A methionine sits at the very start of our target's chain, offering a flexible, greasy side chain beside a stretch of exposed backbone. The target is an AsnC family transcriptional regulator from an Oceanospirillaceae bacterium, possibly just one domain of it, and our binder is a nanobody. Every structure and outcome here is a computer prediction, untested by experiment.

Here is the target: MACVFVQIRCNPGKTYAVADAIYEREIASELFSTSGDYDLLMKLYIPAEEDVGRFINDNLLGIEGISRSLTTLTFKAF

And here is the starting nanobody: QVQLQESGGGLVQAGGSLRLSCAASGSVFSFDMMGWYRQAPGKQREFVAISHLRNRAYAGSVKGRFTISRDNAKNTVYLQMNSLEPEDTAVYYCNVENEDDRYWGQGTQVTVSA

In silico complex, binder last:
């Protein structure tokens, strides 16, 4: 399993609705609101054999109010 | 040490359902990753589903048909398998993973007949 972080930028006024959708879909192990250019940060685990970009897009498919996402792969936890 | 005991496997016709259970004993915590893998004859062991905190992830081939759930009070993970197909025939293994180690059960056979 690979640990992945995704930063999500939401359309104005949509952050809580997006967070609720992520929570209800059980997409992430942890979900945070953040300051800066992005509104949410999620941590999740992906099978090592999977295409990460497709996996993330499939999990977020149909959630209204997302304007942008940035995926960060991790290789080792210290 | 962690010990894992799978149950619930068997023979079922295509379109049928089975529910697998895996009871964990030893040092298993709510934040440990628990999941299911499977191995068909002549193939490599492949990922099926994982449960970690609120994260539920599935292999593409089982998404929508299989549901993983977890009871932390009983240290037990479940796999509800619906709309079974002959291609789902395999030995199903329970898995616990933490930072340092991976633990495997003995496996339970699932056979889906046409």
């Amino acid at each position: 399993m690979a640990c992945v972080f995704v930063q999500i930028r939401c359309n104005p006024g949509k952050t809580y609705a997006v967070a609720d959708a992520i929570y209800e879909r059980e997409i992430a192990s942890e979900l945070f609101s953040t300051s800066g250019d992005y509104d949410l940060l999620m941590k999740l685990y992906i099978p090592a054999e999977e295409d990460v970009g497709r996996f993330i897009n499939d999990n977020l498919l149909g959630i209204e109010g997302i304007s942008r996402s940035l995926t960060t792969l991790t290789f080792k936890a210290f | 040490q962690v010990q894992l005991q799978e149950s619930g496997g068997g023979l079922v016709q295509a379109g049928g359902s089975l529910r697998l259970s895996c009871a964990a004993s030893g040092s298993v915590f709510s934040f440990d990753m628990m999941g299911w893998y499977r191995q068909a004859p002549g193939k490599q062991r492949e990922f099926v589903a994982i449960s970690h905190l609120r994260n539920r992830a599935y292999a593409g081939s089982v998404k929508g048909r299989f549901t993983i759930s977890r009871d932390n009070a009983k240290n037990t993970v479940y796999l509800q398998m619906n709309s079974l197909e002959p291609e789902d025939t395999a030995v199903y293994y329970c898995n616990v993973e933490n930072e340092d180690d991976r633990y495997w059960g003995q496996g339970t056979q699932v056979t889906v007949s046409a």

Numbering runs sequentially along each chain, without an antibody scheme. At the outset, the binder's Met33, Phe47 and Ile50 gather around the target's Met1, while CDR2 follows the target from Glu26 to Ser29. We compare each design with the parent, meaning the best design so far.

We begin with F29S/N55S, which confers improved predicted binding. Binder position 29 has no steady contact either way. In CDR2, Asn55 reaches the target's Ile27, Ala28, Ser29, Leu44 and Tyr45; the smaller serine keeps the Ile27 backbone hydrogen bond and rests against Ala28 and Ser29. The binder's Ala57 gains the target's Phe55, while its Phe47 loses Met1. These contacts don't readily explain the gain, but both mutations enter the parent.

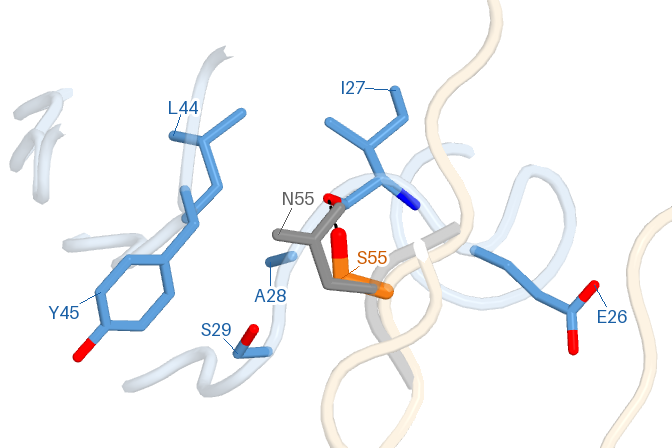
N55S, with the old side chain in gray, the new one in orange and target residues, including Ile27, Ala28 and Ser29, in blue. Dashes in these pictures mark polar contacts in a single prediction; some don't hold up in repeat predictions, and the text doesn't count them.

In the R54W/Y58I variant, modelled recognition of the target is far poorer. The binder's Arg54 hydrogen-bonds to the target's Tyr23 and lies against it, while its Tyr58 only grazes the target's Phe55. The variant has no reliable placement, perhaps because rigid tryptophan cannot reproduce arginine's polar reach.

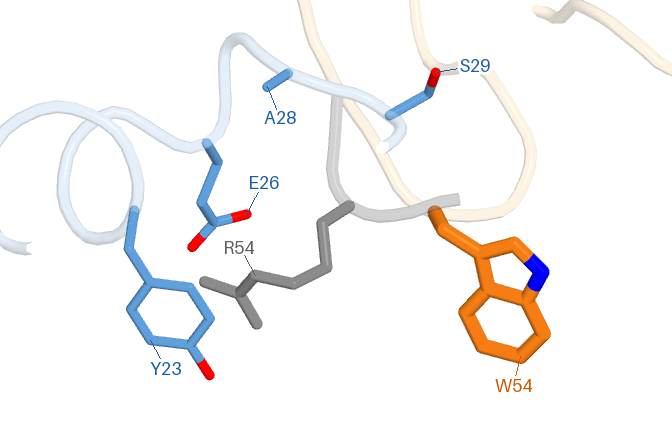
R54W beside the target's Tyr23 and Glu26.

The predicted effect of I50M/H52G is that binding gets much weaker. In the parent, Ile50 touches the target's Met1, and His52 hydrogen-bonds to the target's Ser29 while leaning on Tyr45. Glycine removes that ring and loosens the backbone, which may be why no convincing complex emerges.

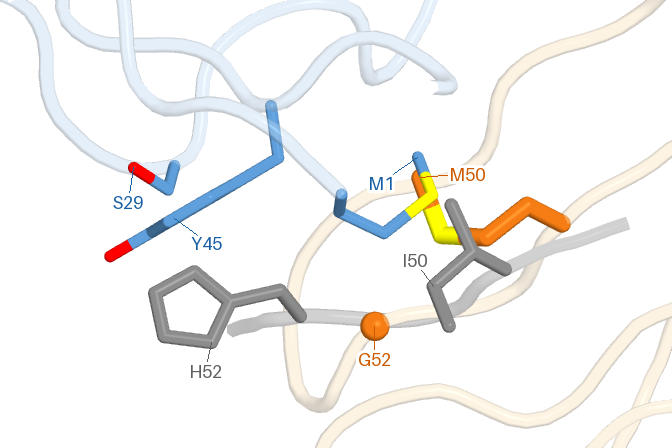
I50M/H52G with the target's Met1, Ser29 and Tyr45.

Predicted binding after L53I/S55T is far worse than the parent's. The binder's Leu53 and Ser55 both rest on the target's Ser29. These look like gentle mutations, yet the docking becomes uncertain. Each adds a branch next to the backbone, possibly awkward where the chains run so close.

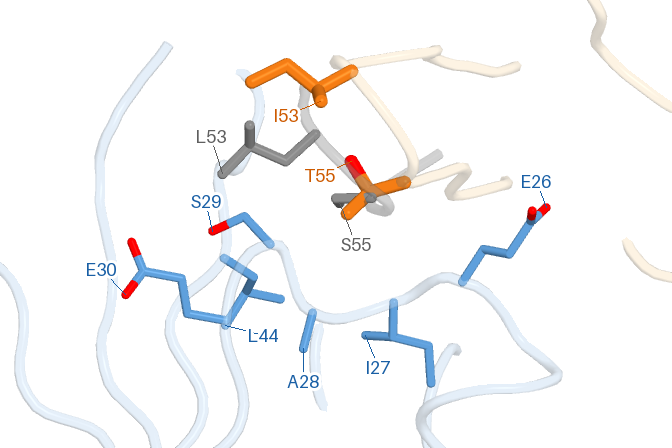
L53I/S55T near the target's Ile27, Ala28 and Ser29.

Against the parent, I50Y/E99F confers sharply diminished computed binding. The binder's Ile50 contacts the target's Met1, and its Glu99, in CDR3, just brushes the target's Ala77. With two aromatic rings added, no dependable pose is found. Crowding around Met1 is one plausible cause.

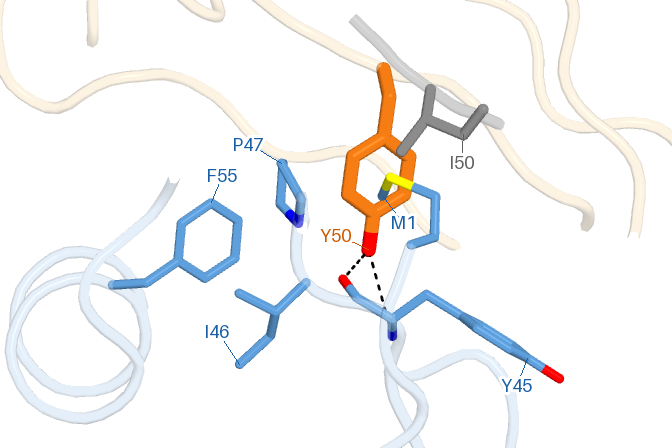
I50Y among the target's Met1, Tyr45 and Pro47.

In the I50V/R102Q variant, predicted recognition is better. Valine, one carbon smaller than isoleucine, still packs against the target's Met1. In CDR3, Arg102 hardly reaches that methionine, and glutamine makes no lasting contact. A snugger fit could help, as could less positive charge near the target's amino terminus. We can't separate the two, and both are carried forward.

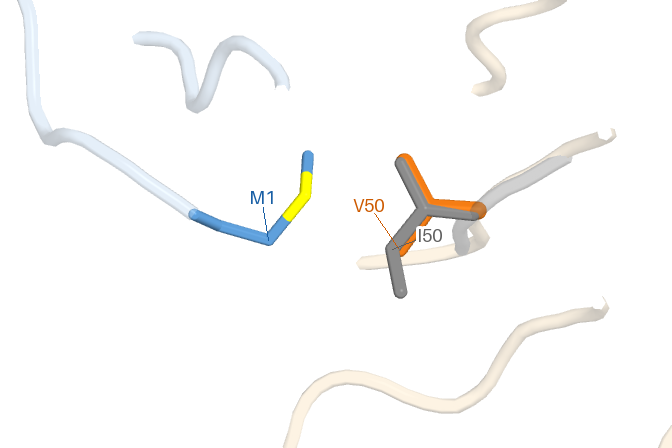
I50V beside the target's Met1.

With H52Y/L53Q, binding is predicted to get much weaker, and the model cannot settle on a pose. Both original binder residues contact the target's Ser29. Tyrosine keeps a ring at position 52, but probably cannot put a hydrogen-bonding atom where histidine does, and glutamine replaces leucine's nonpolar surface.

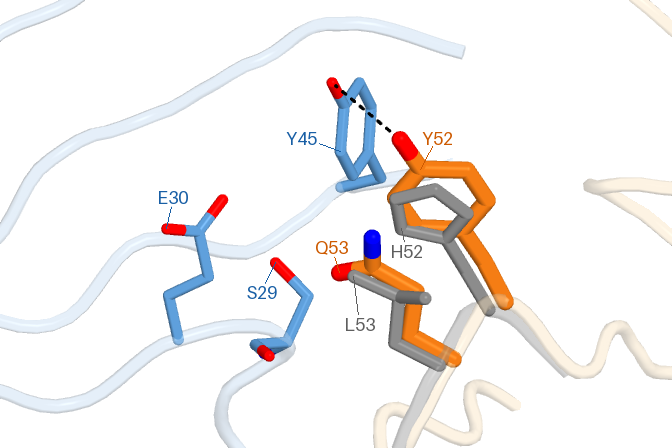
H52Y/L53Q with the target's Ser29, Glu30 and Tyr45.

Modelled binding after R54V/S55M falls far below the parent's, with no trustworthy placement. Valine has no polar group to stand in for Arg54 at the backbone of the target's Tyr23. Methionine likewise lacks the hydroxyl of Ser55, which bonds to the target's Ile27 backbone. Either loss could matter.

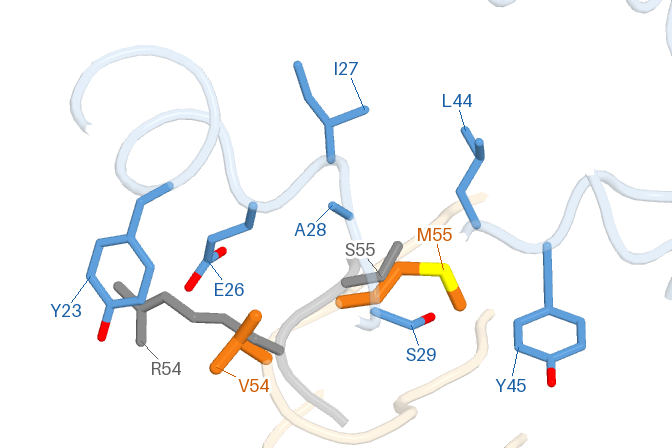
R54V/S55M near the target's Tyr23, Ile27 and Ala28.

Judged against the parent, E97V/E99I greatly diminishes predicted binding. Here the binder's Glu99 has no steady partner, but its Glu97 touches the target's Met1 and hydrogen-bonds to that residue's backbone. A carboxylate suits a chain's amino terminus, and valine offers no equivalent, which may explain why the pose becomes unreliable.

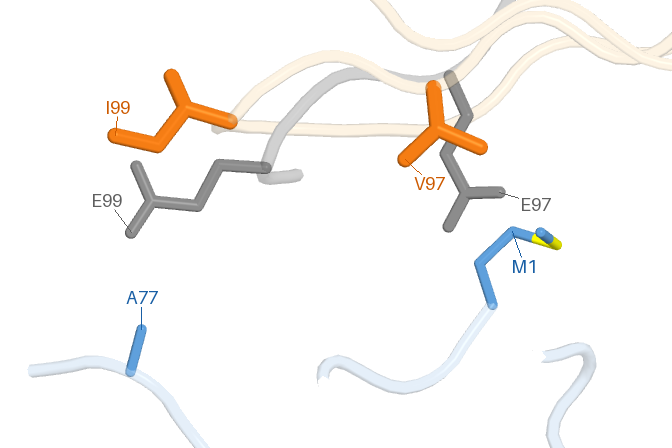
E97V/E99I with the target's Met1 and Ala77.

With M33A/H52L, computed recognition is far poorer, and the binder's position is unresolved. Its Met33, in CDR1, normally spans the target's Met1 and Tyr45, a long reach for alanine. Leucine keeps bulk at position 52, but its side chain cannot hydrogen-bond to the target's Ser29.

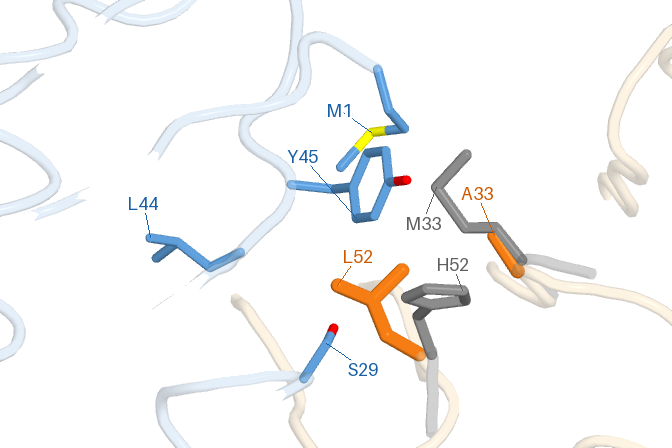
M33A/H52L laid onto the parent's pose, near the target's Met1, Ser29 and Tyr45.

The predicted effect of M33A/S55Q is that binding gets weaker. Ala33 loses the target's Met1 and Tyr45. Gln55 reaches further than serine, to the target's Leu44 and Tyr45, and bonds to the backbones of Ala28 and Tyr45 instead of Ile27. The binder's His52 loses its backbone bond to the target's Ser29, though it now packs there, and its Leu53 meets the target's Glu30. So added contacts need not pay. Since a pose survives with Ala33, the previous design probably suffers mainly from losing His52.

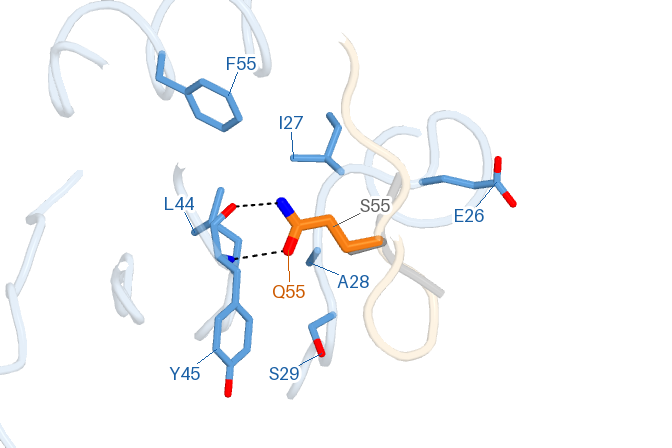
S55Q with the target's Ile27, Ala28, Leu44 and Tyr45.

Predicted binding after L53Y/R54Q is much worse than the parent's, with no credible docking. Tyrosine puts a large ring where the binder's Leu53 meets the target's Ser29. Glutamine is polar, but shorter than Arg54 and uncharged, so it may not hold the target's Tyr23 backbone as well.

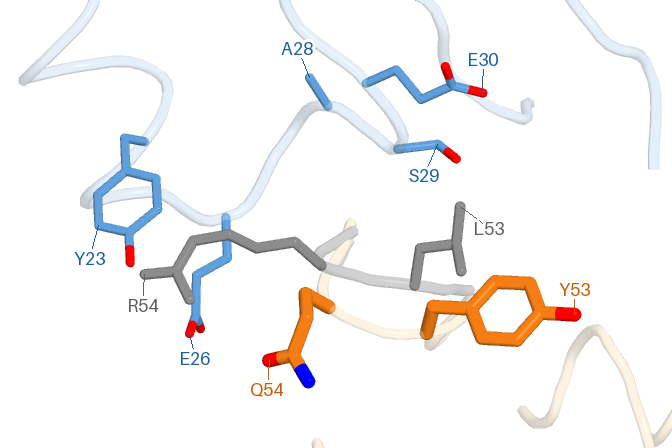
L53Y/R54Q near the target's Tyr23, Glu26 and Ser29.

Compared with the parent, M33L/A57Q confers greatly improved predicted binding. Leucine preserves methionine's packing on the target's Met1 and Tyr45. Where Ala57 only touches the target's Phe55, glutamine also hydrogen-bonds to the target's Asn59 and Ile27 backbone. The binder's Ser55 gains a backbone bond with the target's Ala28 too. An amide tying loop to helix is an appealing explanation, though leucine may contribute. Both mutations join the parent.

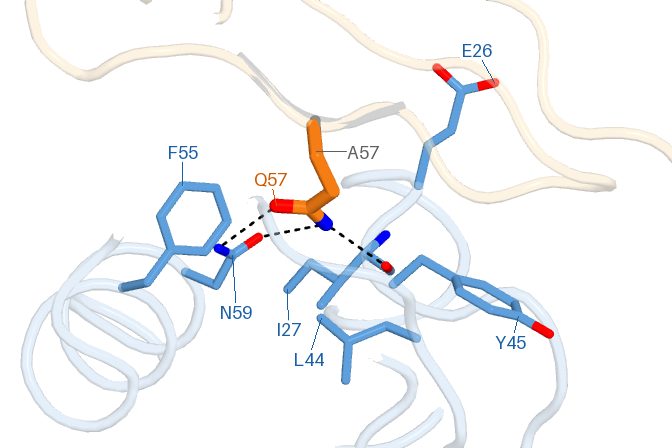
A57Q with the target's Ile27, Phe55 and Asn59.

In the R54L/R56G variant, modelled recognition is far poorer, and no firm pose remains. Leucine cannot replace Arg54's side-chain hydrogen bonding at the target's Tyr23. Arg56 pairs backbones with the target's Glu26; glycine could do that, but is floppier. Removing both positive charges beside a glutamate probably hurts as well.

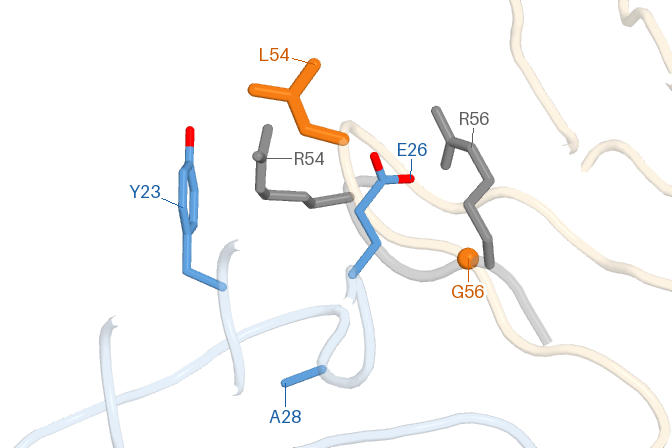
R54L/R56G beside the target's Tyr23 and Glu26.

The expected effect of H52Y/S55N is that binding gets much weaker, with the placement in doubt. These binder positions normally hydrogen-bond along the target from Ile27 to Ser29. The starting nanobody accommodates Asn55, so suspicion falls mostly on exchanging histidine for tyrosine.

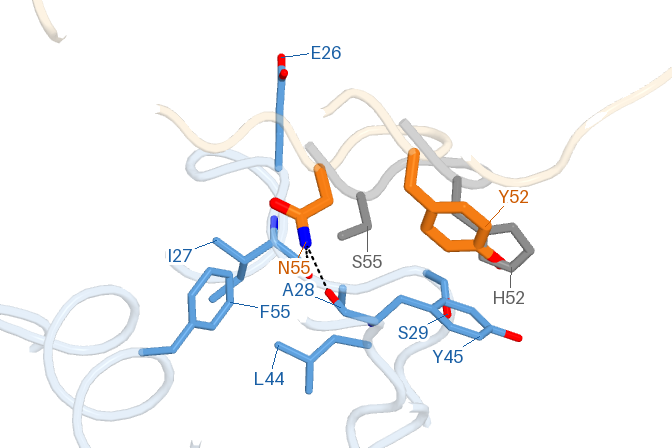
H52Y/S55N with the target's Ile27, Ala28, Ser29 and Tyr45.

Computed binding after S55N/Q57D is far worse than the parent's, without a well-defined complex. Aspartate is shorter than the binder's Gln57 and cannot donate hydrogen bonds, so it is unlikely to bridge the target's Ile27 and Asn59. Asn55 may also fit this parent less well than serine.

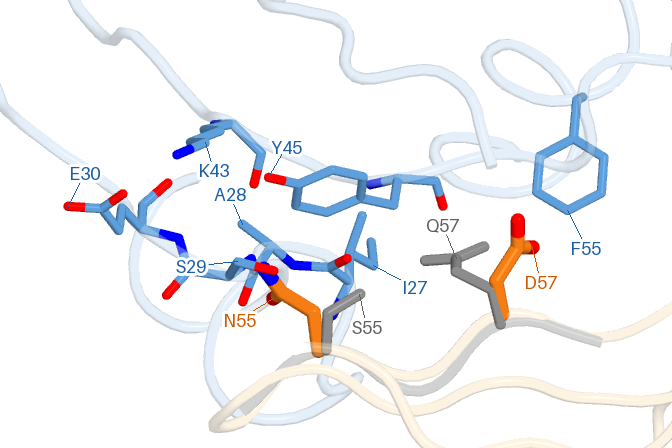
S55N/Q57D laid onto the parent's pose, near the target's Ile27, Ala28 and Phe55.

The best design overall therefore carries F29S/M33L/I50V/N55S/A57Q/R102Q. It is predicted to bind far better than the start, through a confidently modelled interface.

Here is its sequence: QVQLQESGGGLVQAGGSLRLSCAASGSVSSFDLMGWYRQAPGKQREFVAVSHLRSRQYAGSVKGRFTISRDNAKNTVYLQMNSLEPEDTAVYYCNVENEDDQYWGQGTQVTVSA

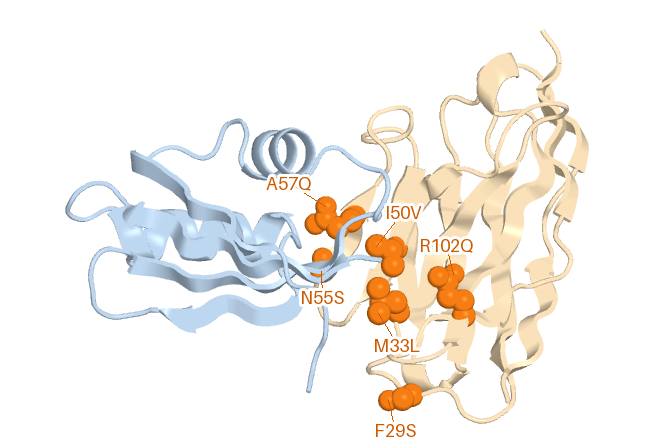
The final complex, with the target in pale blue, the binder in pale orange and side chains that differ from the start as orange spheres.

So what does this target want? Around its Met1, the predictions favor nonpolar packing from the binder's Leu33, Phe47 and Val50, with Glu97 meeting the backbone. Along its Tyr23 to Ser29 stretch, they favor a closely fitted CDR2: histidine at 52 for hydrogen bonding, leucine at 53, long, positive arginines at 54 and 56, and a small serine at 55. At 57, they favor a neutral amide long enough to join the target's Ile27 and Asn59.

Because the mutations come in pairs, individual blame stays uncertain. Still, the predictions argue against replacing the binder's His52, Leu53 or Arg54, against methionine or tyrosine at 50, and against alanine at 33. They also disfavor threonine or long side chains at 55, aspartate at 57, and a hydrophobic residue in place of Glu97.